Student: The target is RNA polymerase subunit sigma-70 from Chloroflexota: MEGVEDSEGLLLERAQKLDEAALASIYDRYHLVVYRYLYRQLGDVDTARDLAAEVFHRLLVALHTGKGPRNHLVAWLYRTAHNALVDHYRRQQHRRHLPLEEGIVADNETSVEAAEHRLLVTQLRGALQQLSPDQQQVIALKFLEGLSNEEVALIMGKSVSAIKSLQHRALSTLQRQMGLRDAKDEHT

The starting design is a 66-residue minibinder: MSIFFIEEILLAVLLEILKNNPELFRKISPSIIRAIIRLMRKFGYSDSAIREVLRTYRPERKKLKK

Co-folded model of the target and the binder:
């Protein structure tokens, strides 16, 4: 990531001038990253493809109107992808489903093993529904994308302290909702 | 095809919770431990990482709280 961000600055500077080679390079370099982030949230190829296209459309519009990112392109892309997700979920609010639908399980397992797996997945799905959208975003960026607290803070436009607080509260909620008890809480 | 999406989150979150609260290894059910181990194998974790989880878990010490 080091050298890439320096090269990113020059690439982004050219993109501000609507240089077609720079724009193509940005798409080629970052399209898979954006798509993967969206797919891991959505679980649906077609929706992830459509939202990824929307992210890059928003980038082009922003550059055309002089409002494009001037630095930290990757953070801008993740933030824009998140905004596209929020918009998508808002359109789906009449359904209380996370887009994390039950995944396809290879069902050549025994019925006992399938039942145990299904119960655990159901518990996680219910627990994730207790998280705020910001808490869900922190979980996705930290644990699926493997980003540092500093990187997540940049993406979400929050302090590192706020990211740590969101993570702590998210993990506490998940622990409680999945039936994992803290020895400290035993006394109260 | 997102067959591993929810399972990947599940494993990552469970491992982080247990890392931050190691005392929970003694309180979680055997079925959760089995699920963690199965997912770790599915996602290609090393045998040493899997043995560390098993070494930390102590199911024979479970007692009812008063």
């Amino acid at each position: 990531m080091e050298g890439v961000e320096d090269s990113e600055g020059l690439l982004l500077e050219r993109a501000q001038k609507l240089d077609e080679a720079a724009l193509a390079s940005i798409y080629d370099r970052y399209h898979l990253v954006v798509y993967r982030y969206l797919y891991r949230q959505l679980g649906d190829v077609d929706t992830a493809r459509d939202l990824a296209a929307e992210v890059f459309h928003r980038l082009l519009v922003a550059l055309h109107t002089g409002k494009g990112p001037r630095n930290h392109l990757v953070a801008w892309l993740y933030r824009t992808a998140h905004n596209a997700l929020v918009d998508h979920y808002r359109r789906q609010q009449h359904r209380r489903h996370l887009p994390l639908e039950e995944g396809i399980v290879a069902d050549n397992e025994t019925s006992v093993e399938a039942a145990e797996h299904r119960l655990l997945v159901t518990q996680l799905r219910g627990a994730l529904q207790q998280l705020s959208p910001d808490q869900q975003q922190v979980i996705a960026l930290k644990f699926l994308e493997g980003l540092s607290n500093e990187e997540v803070a940049l993406i979400m436009g929050k302090s590192v302290s706020a990211i740590k607080s969101l993570q702590h509260r998210a993990l506490s909620t998940l622990q409680r909702q999945m039936g994992l008890r803290d020895a400290k809480d035993e006394h109260t | 095809m997102s067959i591993f999406f929810i399972e990947e989150i599940l494993l990552a979150v469970l491992l982080e919770i247990l890392k931050n609260n190691p005392e929970l290894f003694r309180k979680i059910s055997p079925s959760i431990i089995r699920a963690i181990i199965r997912l770790m194998r599915k996602f290609g974790y090393s045998d040493s990482a899997i043995r560390e989880v098993l070494r930390t878990y102590r199911p024979e010490r479970k007692k009812l709280k008063k």

What is the site like?

Tutor: Mostly helical. The target offers hydrophobic side chains such as L120, L124, L128, I139 and L144, along with charged ones such as R40, E113 and E116. All structures here are predicted, and each outcome is computed from the modelled interface rather than measured.

Student: The starting design has no reliable placement, so its contacts are unknown. Which way, if any, would E8->D with V13->Y, in its first helix, move binding?

Tutor: Downward, by prediction. This variant cannot be placed either, so no contacts explain the drop.

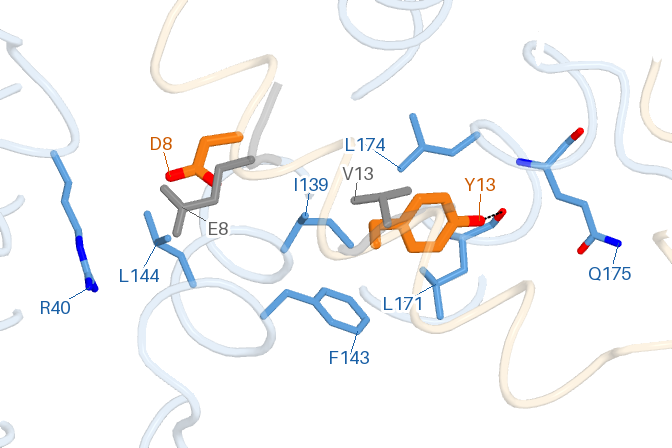
E8->D and V13->Y, old side chains gray and new ones orange, with target R40, F143 and L174 in blue. The close-ups each come from a single predicted structure, whose polar contacts are dashed; some don't hold up in repeat predictions, and the text doesn't count them.

Student: Does A12->V, in the same helix, leave the target bound more firmly?

Tutor: No, about as firmly in the prediction. The placement remains uncertain, and the starting design stays the incumbent.

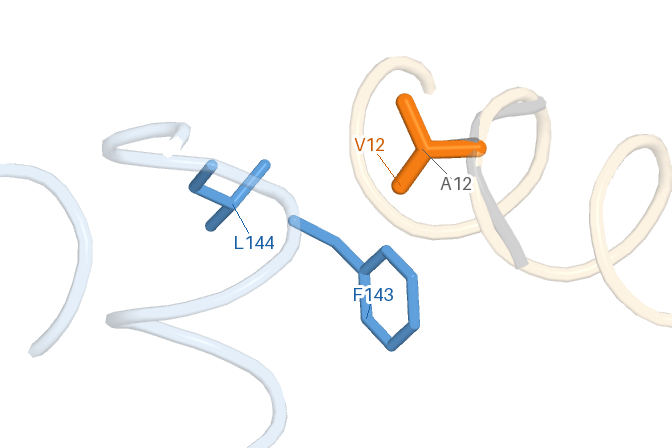
A12->V with target F143 and L144.

Student: Should I expect I3->W, in the binder's opening loop, to leave binding intact or alter it?

Tutor: Expect it to alter binding for the better, giving a new incumbent. The binder now has a credible pose, with W3 against target L128, Q136, I139 and A140. The broad indole probably anchors it on this largely hydrophobic patch.

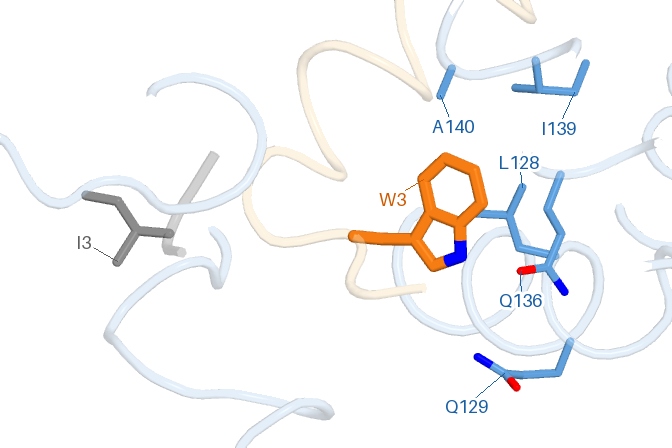
I3->W, the old binder overlaid on the new pose, with target L128, Q136, I139 and A140.

Student: Binder F5 rests on target Y39 and R40, and binder I6 on target V121, L124, R125 and L128. Your call on F5->M with I6->V: keep, cut or indifferent?

Tutor: Cut; predicted binding worsens, and the pose becomes uncertain. Both changes trim packing surface, so either could be responsible.

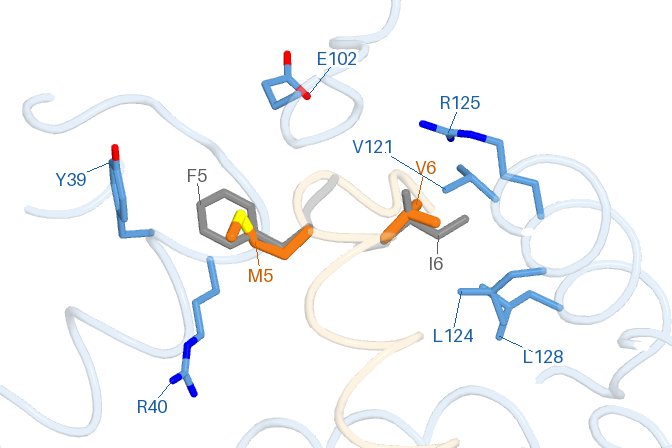
F5->M and I6->V with target Y39, R40, L124 and L128.

Student: Binder E7 hydrogen-bonds to target H117, and binder A12 meets target F143. Where would E7->Y with A12->M move binding?

Tutor: Downward, as computed, with no dependable pose. A lost hydrogen bond or added bulk might be the cause.

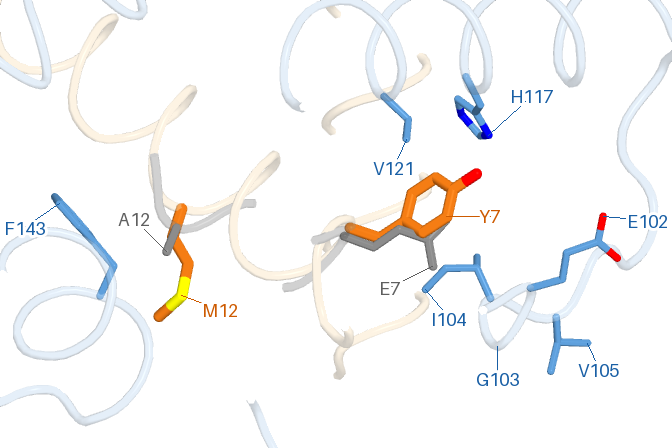
E7->Y and A12->M with target H117, V121 and F143.

Student: Binder S2 lies against target Y89, while E23, in the binder's second helix, has no lasting contact. Does S2->M with E23->K hold the target more firmly?

Tutor: Yes, more firmly in the prediction, and both carry forward. M2 only grazes target R40, Q41, L42 and Y89, and K23 finds no steady partner, so the contacts leave the gain unexplained.

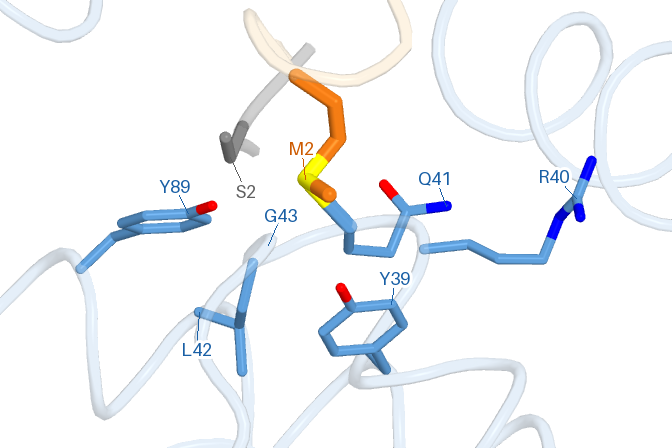
S2->M, the old binder overlaid on the new pose, with target R40, Q41, L42 and Y89.

Student: Binder F4 sits on target G43, and binder E8 forms a salt bridge with target R40. Would F4->M with E8->P leave binding intact?

Tutor: No, it is predicted to worsen. M4 reaches target Y89 and P8 target L144, while binder R34 and L39 gain contacts with target E113 and H117. Losing the R40 bridge, straining a helix with proline or removing the aromatic ring may outweigh those.

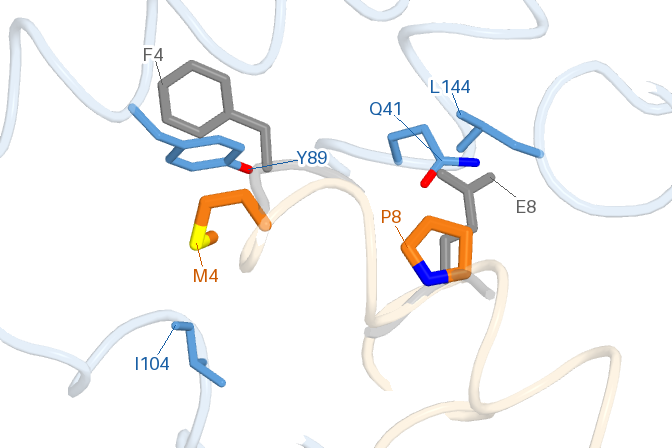
F4->M and E8->P, the old binder overlaid on the new pose, with target Y89 and L144.

Student: I9, in the binder's first helix, contacts target L124 and L144. Keep, cut or indifferent on I9->L?

Tutor: Keep; modelled binding improves. L9 retains both partners and adds target L128 and I139, while binder W3 gains target L144. Branching farther from the backbone probably fits this hydrophobic surface better.

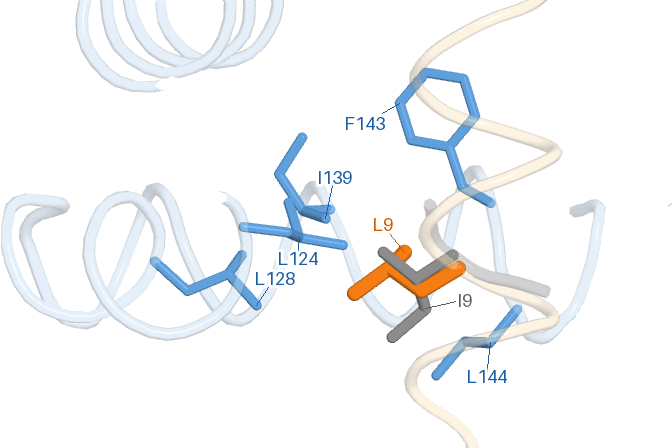
I9->L with target L124, L128, I139 and L144.

Student: L24, in the binder's second helix, brushes target Q175 and R181. In what direction would L24->Y move binding?

Tutor: Sharply downward, by prediction. Y24 lies against target R181 and hydrogen-bonds to the backbone of R181 and D182. But binder W3 loses target I139, and binder N21 loses its hydrogen bond to target Q175. In this pose, accommodating the ring seems to cost contacts elsewhere.

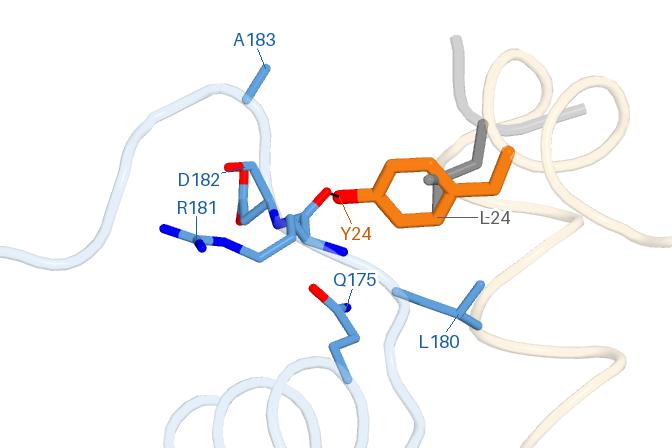
L24->Y with target Q175, R181 and D182.

Student: Binder L10 nestles against target L120 and L124. Does L10->N bind more firmly than the incumbent?

Tutor: No, far less firmly as modelled, with no trustworthy pose. A polar amide probably sits badly among leucines.

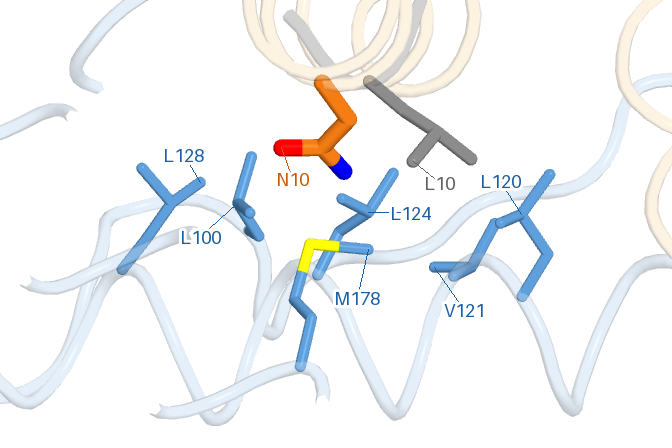
L10->N with target L120, L124 and L128.

Student: Should L10->F, facing those same leucines, leave binding intact or alter it?

Tutor: Alter it, much for the worse in the prediction, and again the pose is unresolved. Hydrophobicity alone seems insufficient; the ring may be too bulky.

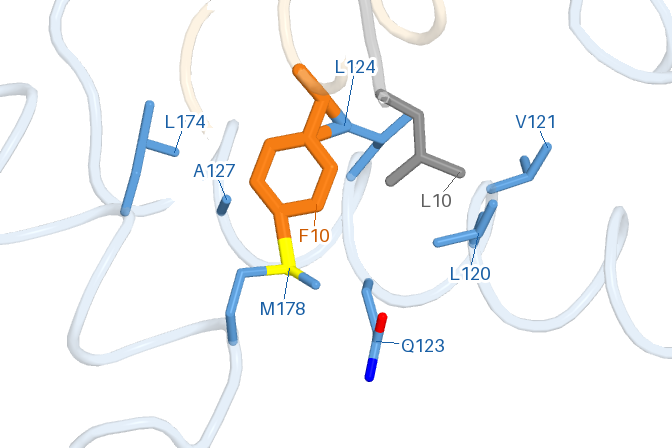
L10->F with target L120, L124 and L174.

Student: Binder M2 now leans on target Y89, while binder E8 bridges to target R40 and touches L144. Your call on M2->F with E8->M?

Tutor: Cut; computed binding is far worse, without a reliable pose. Removing the salt bridge is a plausible cause, though F2 could contribute.

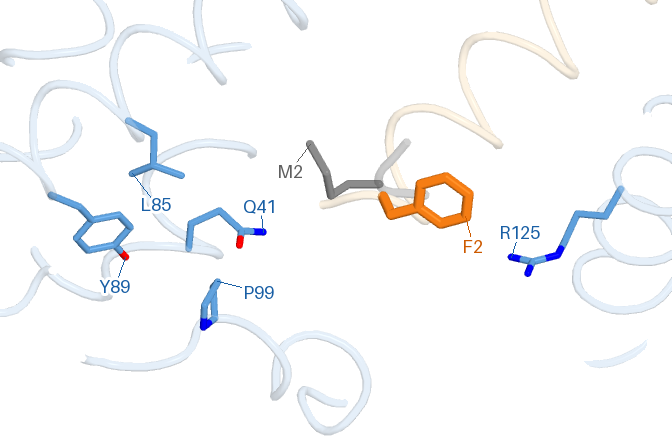
M2->F with target Q41 and Y89.

Student: Binder E7 still hydrogen-bonds to target H117, and binder L14 skims target M178 and L180. Which way would E7->K with L14->Y move binding?

Tutor: Far downward, as predicted. K7 meets target V121, and Y14 target L120, M178 and L180. Binder L24 and R38 gain contacts too, but W3 loses target I139. That loss or the missing H117 bond may matter more than the additions.

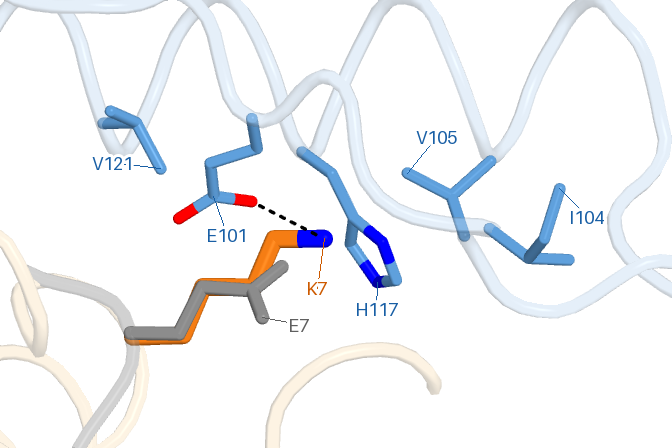
E7->K with target H117 and V121.

Student: Binder L10 contacts target L120 and L124, and binder V13 target L174. Does L10->G with V13->G leave the target bound more firmly?

Tutor: Yes, more firmly by prediction, making this the incumbent. G10 lightly touches target L124, L128 and L174, and G13 target I139, L171 and L174. The pose shifts: binder W3 leaves target L128 and Q136 for R40 and Q41, and binder F4 gains a backbone hydrogen bond with target Q41. Glycine usually destabilizes helices, but removing side chains may let this one settle closer. Neither change can be credited alone.

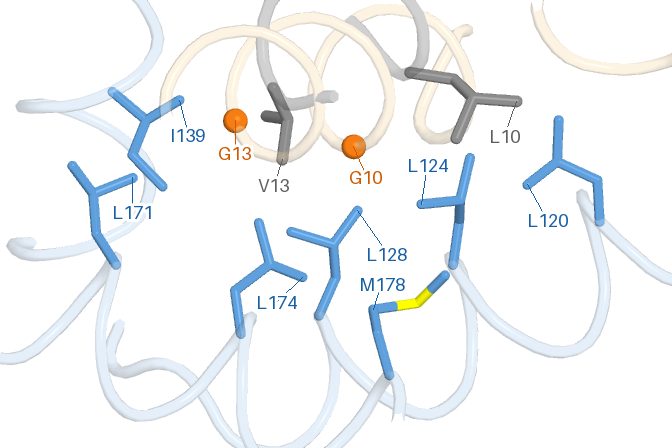
L10->G and V13->G with target L120, L124, I139 and L174.

Student: Binder G10 has only those light contacts, while binder K27 rests on target L180 and hydrogen-bonds to the R181 backbone. Would G10->I with K27->W leave binding intact?

Tutor: No, expect it to become far worse, with no clear pose. Isoleucine may crowd the interface, or tryptophan may disrupt the lysine's contacts.

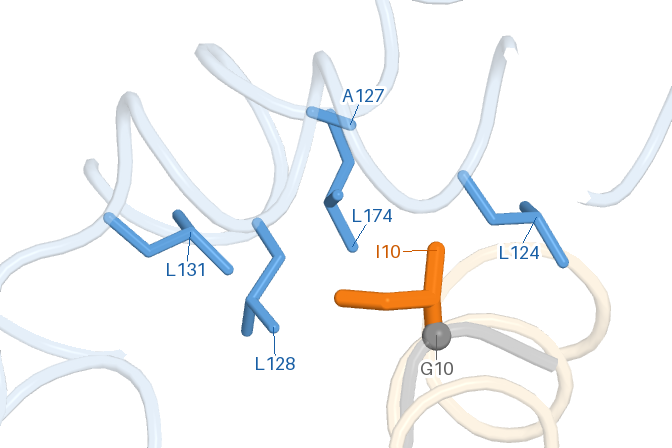
G10->I with target L124, L128 and L174.

Student: And G10->Y alone, beside the same target leucines: keep, cut or indifferent?

Tutor: Cut; predicted binding falls steeply. Y10 presses on target L124, L128 and L131, and binder I28 gains target L180. However, binder L9 loses target L128, and binder L14 loses target L124. The ring probably displaces its neighbors.

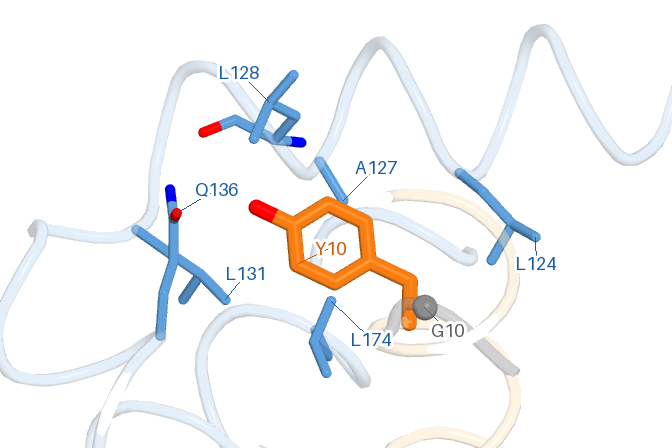
G10->Y with target L124, L128 and L131.

Student: Binder L24 now contacts target Q175, L180 and D182, and I32, in the binder's third helix, contacts target L119 and L120. Where would L24->Y with I32->R move binding?

Tutor: In neither direction; predicted binding stays about level, so the incumbent stands. Y24 hydrogen-bonds to target Q175 and D182, while R32 forms a salt bridge with target E116 and a hydrogen bond with Q123. Binder K27 loses target L180, and binder R34 loses its own E116 bridge, so gains and losses may cancel.

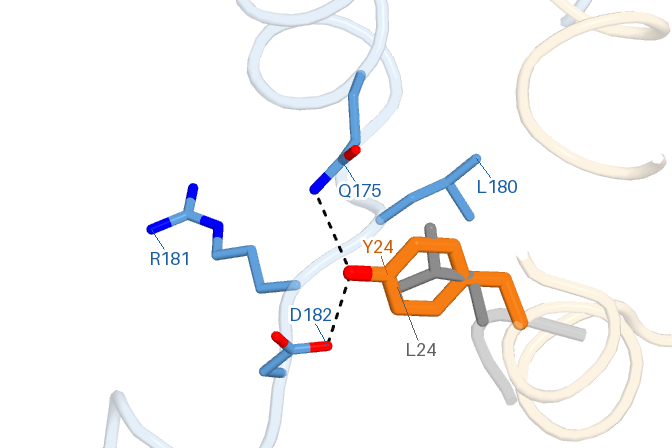
L24->Y with target Q175, L180, R181 and D182.

Student: Which design is best overall?

Tutor: The one carrying S2->M, I3->W, I9->L, L10->G, V13->G and E23->K. It has a confidently modelled interface and far better predicted binding than the start: MMWFFIEELGLAGLLEILKNNPKLFRKISPSIIRAIIRLMRKFGYSDSAIREVLRTYRPERKKLKK

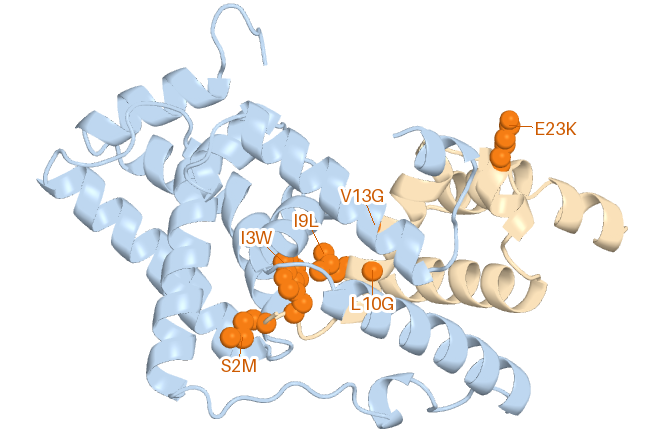
The final complex, target pale blue and binder pale orange, with side chains that differ from the start as orange spheres.

Student: What does this target want from a binder?

Tutor: The predictions favor an aromatic opening loop, with W3, F4 and F5 around target Y39 to G43. In the binder's first helix, they favor aliphatic I6, L9 and L14 against the target's L124, L128 and I139 patch, and E8 paired with target R40. Farther along, binder I17, L24 and K27 cover the target from L171 to D182, I32 and I36 meet target L120, and R34 and R38 complement the target's acidic E113 and E116. Of all these, only W3 and L9 show gains as single changes.

They also favor glycine at binder positions 10 and 13 together, and disfavor asparagine or aromatic rings at 10. Tyrosine at 24 brings no predicted benefit in either setting. Variants replacing binder F4, F5, I6, E7 or E8 all fare worse, although paired changes leave the individual blame uncertain.